The binder covers a surface of a bacterial CENP-V/GFA domain-containing protein that is built mostly from strands, with a loop and a short helical stretch alongside. Hydrophobic and aromatic side chains lie there among lysines and glutamates.

Target sequence: MKTYKGSCHCQTVQFEIQTDFPELTTCDCSICLRKNALMVKVHESKLKILSGEESLTTYTFHTHTAKHYFCSICGIYPFHRKRVTPDHYGVNVYCLEGFDPTGIPVRATDGKGMA

The binder is an antibody Fv, starting from: VH: EVQLVQSGAEVKKPGESLKISCKGSGYDDNSNLIGWVRQMPGKGLEWMGDISMQFSVTTYSEKFKVQVTISADKSISTAYLQWSSLKASDTAMYYCARIENLPGSIFARVLAYWGQGTLVTVSS VL: DIVMTQTPLSLSVTPGQPASISCRSSQSVVNEDGKIVLHWYLQKPGQSPQLLIYKVSNRASGVPDRFSGSGSGTDFTLKISRVEAEDVGVYYCSQYLNRRSTFGQGTKVEIK

Here is the predicted structure of the unmutated complex.
Amino acid sequence: MKTYKGSCHCQTVQFEIQTDFPELTTCDCSICLRKNALMVKVHESKLKILSGEESLTTYTFHTHTAKHYFCSICGIYPFHRKRVTPDHYGVNVYCLEGFDPTGIPVRATDGKGMA
Amino acid sequence: EVQLVQSGAEVKKPGESLKISCKGSGYDDNSNLIGWVRQMPGKGLEWMGDISMQFSVTTYSEKFKVQVTISADKSISTAYLQWSSLKASDTAMYYCARIENLPGSIFARVLAYWGQGTLVTVSS
Amino acid sequence: DIVMTQTPLSLSVTPGQPASISCRSSQSVVNEDGKIVLHWYLQKPGQSPQLLIYKVSNRASGVPDRFSGSGSGTDFTLKISRVEAEDVGVYYCSQYLNRRSTFGQGTKVEIK
């Protein structure tokens, strides 16, 4: 399992994750369609914010159980707290430095029951 | 078992440079955030800043931002606190501590494990 | 900066009697997930600080159940139900909101 550095575009929010990239996910719920993110699921113990957390804006909707985080300065969506498994996060892999998705399986998750 | 071993006591004169170290070890090293805390003689604790060991991402207290440099060498699991020019007012005990995230929130942190301290004495 | 104010700054206690330490924050110490990031540390004479209580009321590993923490808003309390000789030292409350930690002034607890 390797450690990867991530950031928003303006570099204010910096974080690290540990993963072996077993798969990547997409979701077709209303917010996921708009953010258009390719994600990796990580347990909360494997995601650490290194700087800039005071610049994160939290967005919730519908049942207010999932928590979506955006950099308040550049608008980039680095990760969200998952609704069904709230000890896990969906991490935007394109925020990871030097990430290449080639060869990693992608699974579409069903989010259409969400408002 | 998490252990933080700091470098030995230092006796210095004003104007000299100094770099003290904090070497970490333990069974679970996947969390590598190290903070530094100052305790002046007879005074309380002051958080100085922290560093990500893996990527050397630092955060400083505004009070200490221009007074010290925090750095790391991940190859030997060691964090450093450094002064370019010591003052007598830098006389203090300096602790390193491993910062851990608490369950239930990636935004909840604590100074979970502390080193033994490094006494720095600066006198003419 | 969030100022943490402890009262009292010094406390002399007869062995076996209770002790209570108050900590007030200058502003909310609730994080983005609704967790209160207020902690207590004990520094025994000649030793490094050690974590005592985290997130208001949770005892760290190995901490006896005579230690308890409580509070809400900006007002927090550490209680020792029966003070023992080994409890002598300086108690610090601390917050760790937004990657910037601050400590109270410390409360020195002594046996009289």

All structures and outcomes here are computed predictions, not measurements. Numbering runs sequentially along each chain and follows no antibody scheme.

At the start, the heavy-chain CDR-H3 lies over target Ile49 and its neighbours, CDR-H2 reaches the target's first strand, and CDR-H1 meets target Lys48. The light-chain loops sit by target Glu53, Glu54, Lys67 and Tyr69. Each round modifies the incumbent, the best design so far, and is compared with it.

In round 1, the predicted effect of heavy-chain Ile106 to Lys on binding is strongly unfavorable. The isoleucine nestles among target Leu47, Ile49, Phe79 and Tyr89, beside Glu44. The variant cannot be placed reliably on the target, so its contacts are unknown, but burying a charge in this largely nonpolar patch is probably costly.

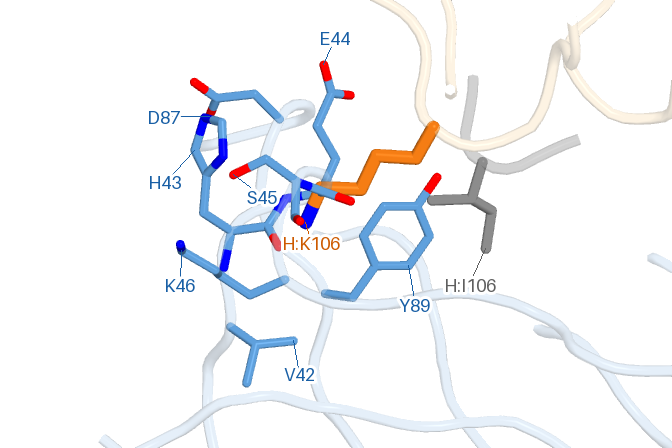
Heavy-chain Ile106 to Lys, overlaid on the incumbent near target Glu44 and Tyr89, with the old side chain gray, the new one orange and target residues blue. The close-ups each come from a single predicted structure, whose polar contacts are dashed; the discussion ignores those that don't recur across predictions.

Introduced together in round 2, heavy-chain Ser31 to Lys, Phe55 to His and Phe107 to Gln, with light-chain Arg99 to Tyr, are a large setback for modelled binding. Heavy-chain Phe107 normally rests against target Ile49, Glu53, Leu56 and Tyr69. Both phenylalanines turn polar, and a lysine replaces a serine that touches target Lys48. No dependable complex emerges, and no single mutation can be blamed.

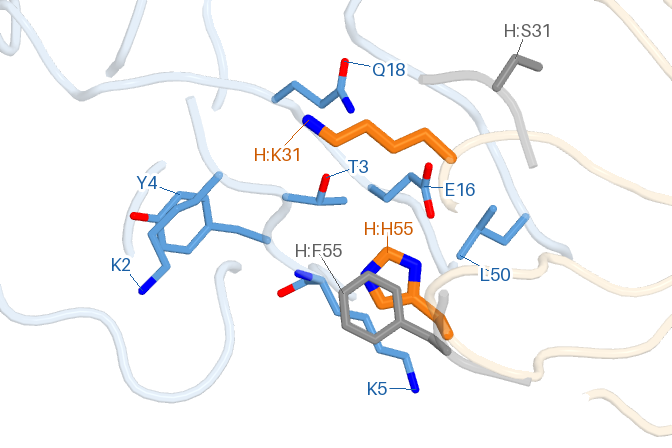
Heavy-chain Phe55 to His and Ser31 to Lys, overlaid near target Thr3, Tyr4, Lys5 and Glu16.

Swap light-chain Asp33 to Ser in round 3 and the Fv is expected to bind far more weakly. The aspartate forms a salt bridge with target Lys67 and a hydrogen bond to Tyr69. Serine, shorter and uncharged, probably cannot replace that pairing, and the variant finds no clear binding position.

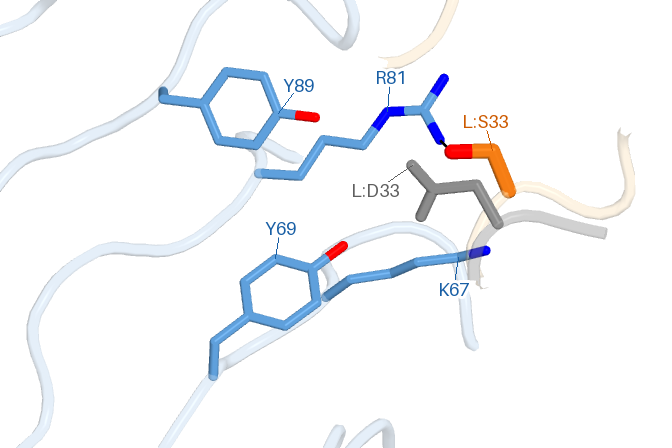
Light-chain Asp33 to Ser, with target Lys67, Tyr69 and Arg81.

For round 4, heavy-chain Arg109 to Lys, the computed effect on binding is sharply unfavorable. The arginine pairs with target Glu53 while hydrogen-bonding to the backbone of Ile49. Lysine keeps the charge yet leaves the docking uncertain, suggesting that the reach and multiple donors of the guanidinium group matter.

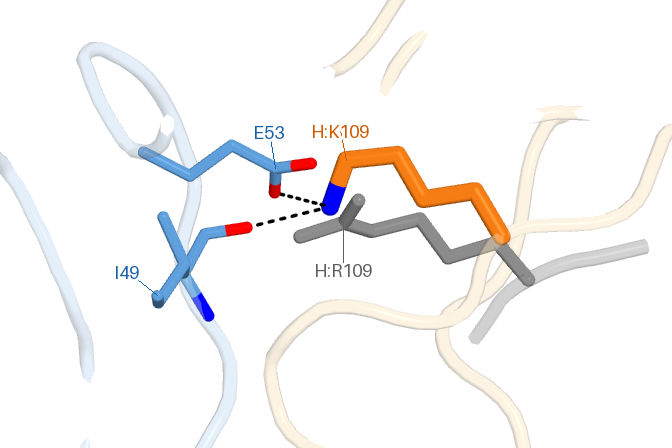
Heavy-chain Arg109 to Lys, with target Ile49 and Glu53.

Brought in together in round 5's variant is a single mutation, heavy-chain Phe55 to Gly, and it is a major setback for predicted binding. The ring lies across target Thr3, Tyr4, Lys5 and Glu16. Glycine removes that cover and may loosen CDR-H2, either of which could explain why no settled arrangement appears.

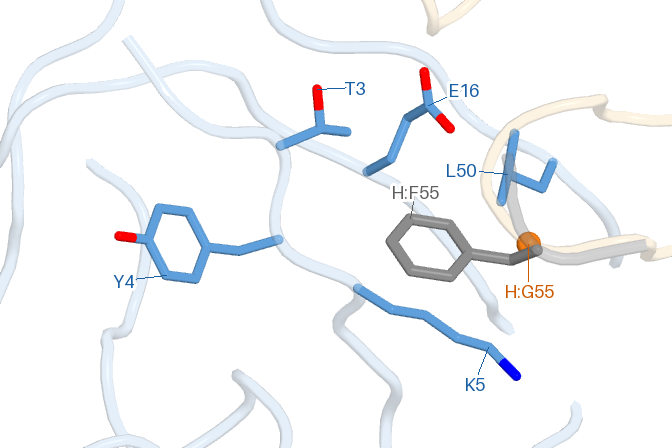
Heavy-chain Phe55 to Gly, overlaid near target Thr3, Tyr4, Lys5 and Glu16.

Make heavy-chain Gly104 to Leu, Ser105 to Phe and Arg109 to Lys, plus light-chain Arg99 to Asn, and round 6 yields a much weaker predicted binder. In the incumbent, the glycine's backbone hydrogen-bonds to target Glu44, which the serine only grazes, while light-chain Arg99 engages target Leu50 and Glu53. The new contacts are unresolved. Arg109 to Lys is damaging alone, so little can be concluded about its companions.

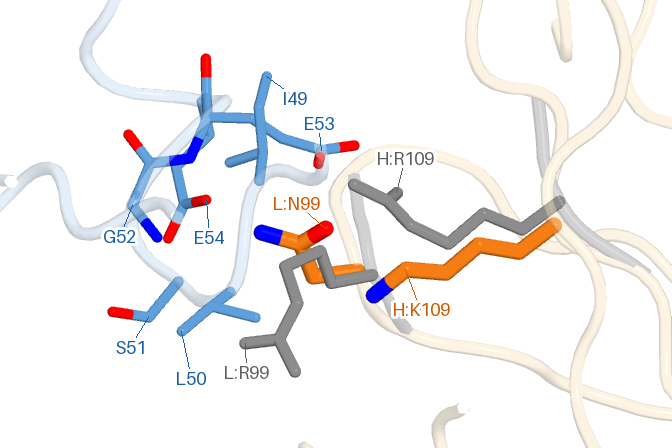
Light-chain Arg99 to Asn and heavy-chain Arg109 to Lys, overlaid near target Ile49, Leu50 and Glu53.

In round 7, light-chain Asp33 to Ile has a strongly unfavorable effect on modelled binding. Isoleucine can neither pair with target Lys67 nor accept a side-chain hydrogen bond from Tyr69, and no trustworthy complex results. With small polar and hydrophobic replacements both failing, the carboxylate appears to be what counts.

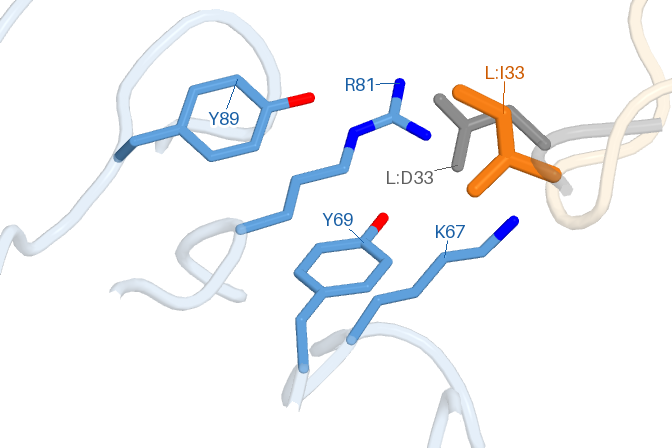
Light-chain Asp33 to Ile, overlaid near target Lys67 and Tyr69.

Introduced in round 8, heavy-chain Ser31 to Phe is an improvement for predicted binding. Serine touches only target Lys48. Phenylalanine keeps that contact, spreads over target Thr3, Glu16, Ile17, Gln18 and Lys46, and adds a backbone hydrogen bond to Lys48. The ring probably gains by covering the nonpolar portions of these mostly polar residues. This variant becomes the incumbent.

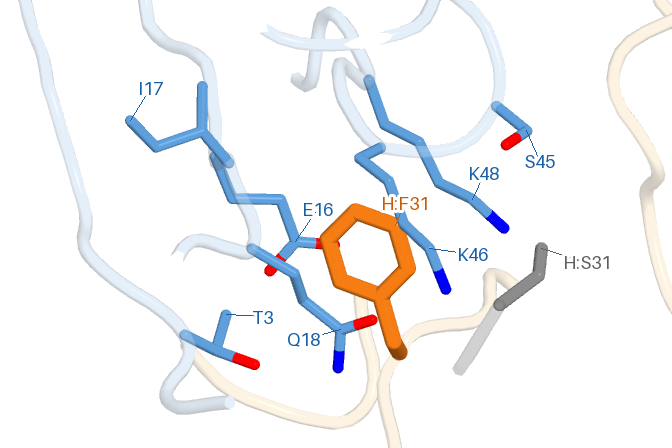
Heavy-chain Ser31 to Phe, with target Thr3, Glu16, Gln18, Lys46 and Lys48.

Swap in heavy-chain Ser105 to Ala and Arg109 to Lys, with light-chain Leu97 to Gly and Arg99 to Ser, and round 9 gives far weaker computed binding. The heavy-chain serine and light-chain leucine make little or no contact, whereas the arginines hold target Glu53 and the backbone of Ile49 and Leu50. The variant has no reliable placement, and Arg109 to Lys may again be sufficient cause.

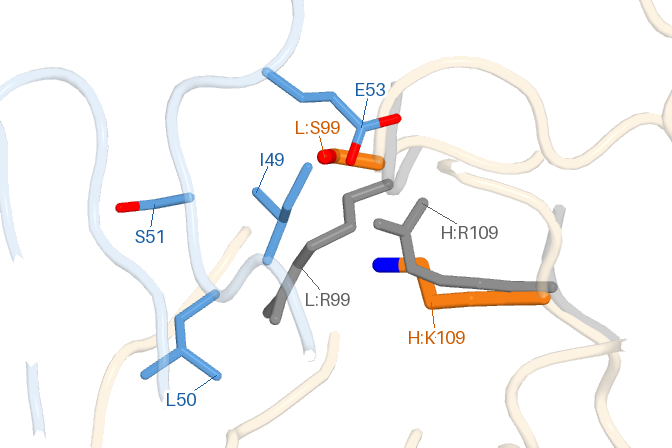
Light-chain Arg99 to Ser and heavy-chain Arg109 to Lys, overlaid near target Ile49, Leu50 and Glu53.

The predicted effect of light-chain Asn98 to Arg, in round 10, is essentially null. Asparagine touches target Glu54 and makes a backbone hydrogen bond to Glu53. Arginine leans on both glutamates but loses that bond and forms no salt bridge, apparently an even trade. The mutation is not kept.

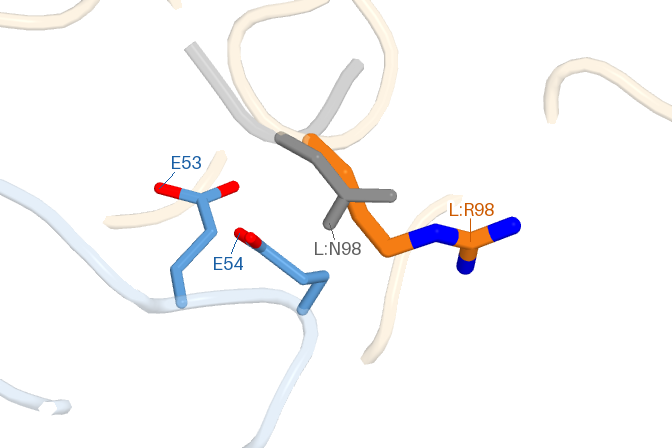
Light-chain Asn98 to Arg, with target Glu53 and Glu54.

Placed in the incumbent in round 11, heavy-chain Phe31 to His is a severe setback for expected binding. Broad contact stretching from target Thr3 to Lys48 gives way to an ill-defined complex. Since serine is tolerated here, lost packing is unlikely to be the whole reason: a bulky polar ring may sit poorly beside target Lys46 and Lys48.

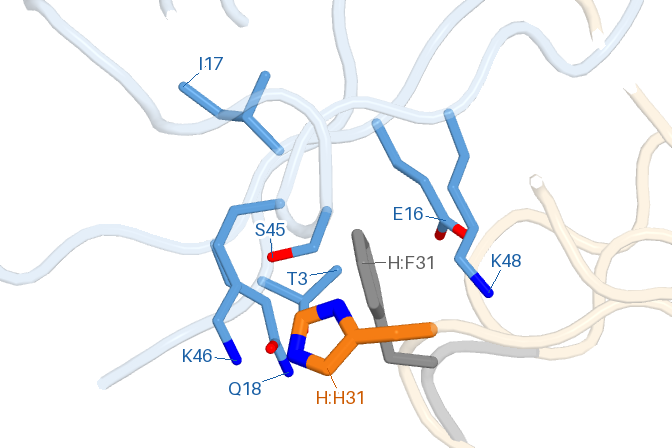
Heavy-chain Phe31 to His, overlaid near target Glu16, Lys46 and Lys48.

Change heavy-chain Ser52 to Leu in round 12 and the Fv ends up a far weaker binder in the prediction. Serine sits against target Leu50. Leucine might seem a natural partner, but the variant does not dock convincingly, perhaps because the gap admits only a small side chain.

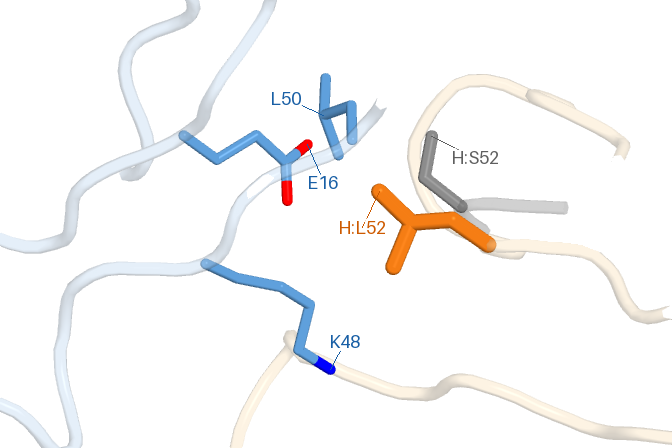
Heavy-chain Ser52 to Leu, with target Glu16, Lys48 and Leu50.

Round 13 combines heavy-chain Phe31 to Arg and Phe55 to Asp with light-chain Asn98 to Arg and Arg99 to Phe, and the computed effect on binding is very unfavorable. Two well-packed rings give way to charges, potentially putting arginine near target Lys46 and Lys48 and aspartate near target Glu16. Repulsion is plausible, but the geometry is uncertain and the mutations' effects cannot be separated.

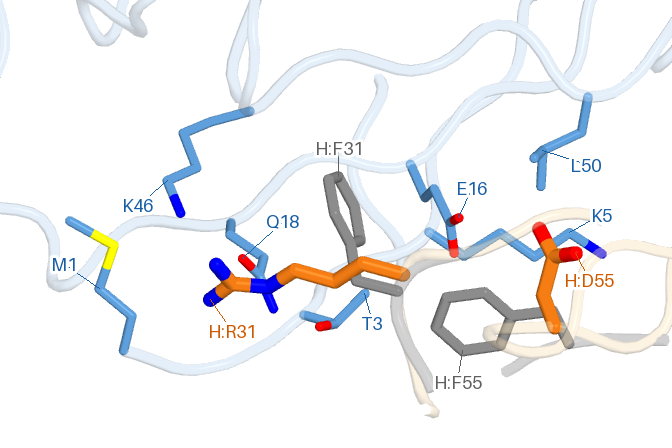
Heavy-chain Phe31 to Arg and Phe55 to Asp, overlaid near target Thr3, Lys5, Glu16 and Lys46.

Introduced in round 14, light-chain Leu97 to Lys is a roughly neutral change for predicted binding. Neither side chain consistently reaches the target, which probably explains the tolerance. Neighbouring light-chain Asn98 loses its contact with target Glu54 at no evident cost, and the incumbent stands.

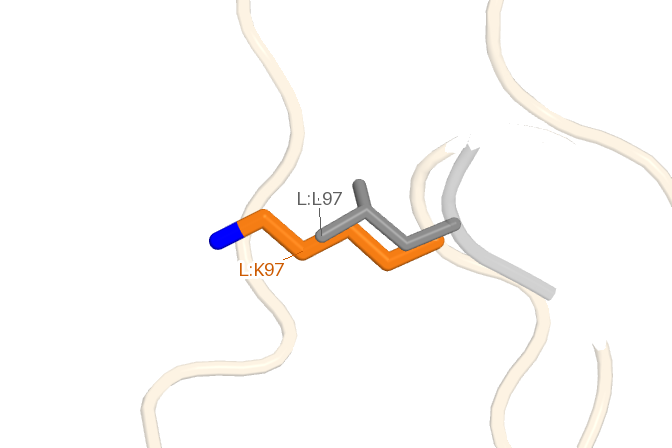
Light-chain Leu97 to Lys, with no target residue near enough to draw.

Swap heavy-chain Leu33 to Phe in round 15 and the Fv is predicted to bind far more strongly. Leucine touches target Lys48, while phenylalanine spans both Lys48 and Leu50, plausibly making a more continuous nonpolar contact. Heavy-chain Ser52 loses touch with target Leu50, and light-chain Glu32 comes to rest against target Glu53. This variant becomes the incumbent.

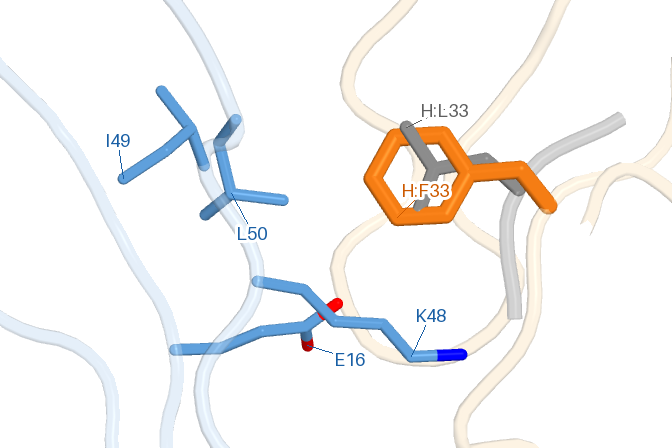
Heavy-chain Leu33 to Phe, with target Lys48, Ile49 and Leu50.

In round 16, heavy-chain Asn32 to Tyr, Thr59 to Ser and Asn101 to Gln, with light-chain Glu32 to Ile, have a favorable joint effect on modelled binding. Heavy-chain Asn101 only brushes target Leu47 and Lys48, whereas the longer glutamine hydrogen-bonds to the backbone of target Glu44 and Leu47. Light-chain Glu32 bonds to the backbone of target Glu54 but lies against the like-charged Glu53. Isoleucine gives up both contacts and settles on target Leu56, Thr58 and Tyr69.

Heavy-chain position 32 still just skims target Lys48, and position 59 has no lasting contact before or after. Elsewhere, light-chain Asn98 gains a backbone hydrogen bond to target Glu53, and heavy-chain Phe31 loses its bond to target Lys48. The glutamine and isoleucine offer plausible explanations, but neither is tested alone. All four mutations are carried forward.

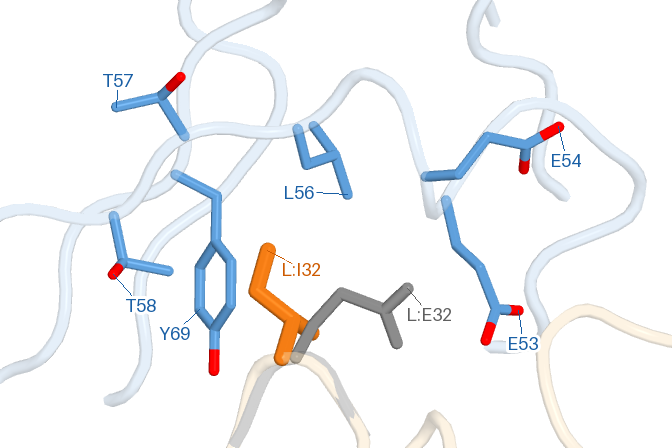
Light-chain Glu32 to Ile, with target Glu53, Leu56, Thr58 and Tyr69.

The round 16 design is the best overall, with a confidently modelled interface and far better predicted binding than the start. It carries heavy-chain Phe31, Tyr32, Phe33, Ser59 and Gln101, and light-chain Ile32.

Its sequence: VH: EVQLVQSGAEVKKPGESLKISCKGSGYDDNFYFIGWVRQMPGKGLEWMGDISMQFSVTSYSEKFKVQVTISADKSISTAYLQWSSLKASDTAMYYCARIEQLPGSIFARVLAYWGQGTLVTVSS VL: DIVMTQTPLSLSVTPGQPASISCRSSQSVVNIDGKIVLHWYLQKPGQSPQLLIYKVSNRASGVPDRFSGSGSGTDFTLKISRVEAEDVGVYYCSQYLNRRSTFGQGTKVEIK

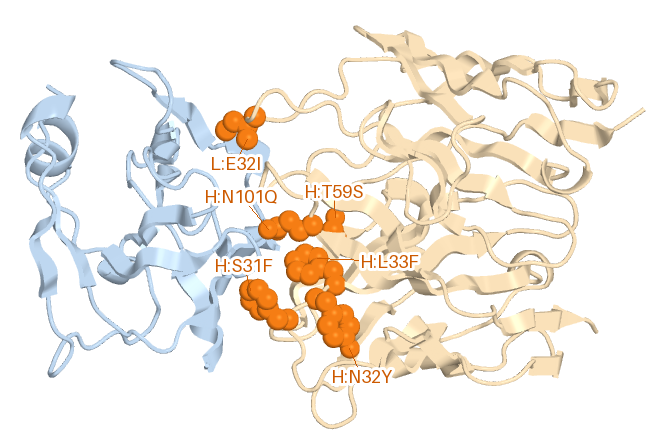
The whole final complex, with the target pale blue, the binder pale orange and side chains that differ from the start as orange spheres.

Against this target, the predictions favor broad nonpolar cover of the strands. That means phenylalanines at heavy-chain 31, 33 and 55 over the surface around target Thr3, Glu16, Lys48 and Leu50, with heavy-chain Ile106 and Phe107 in the patch around target Ile49 and Phe79. They also favor two specific charge pairs: heavy-chain Arg109 with target Glu53, and light-chain Asp33 with target Lys67. Heavy-chain Gln101 and light-chain Arg99, which bond to the target's backbone, and hydrophobic light-chain Ile32 look useful, although they, like Phe107, are varied only in combinations. Light-chain 97 and 98 allow some freedom. The changes to avoid are a positive charge at heavy-chain 106, lysine at 109, a bulky polar group at 31, extra bulk at 52, removal of the ring at 55, and loss of the carboxylate at light-chain 33.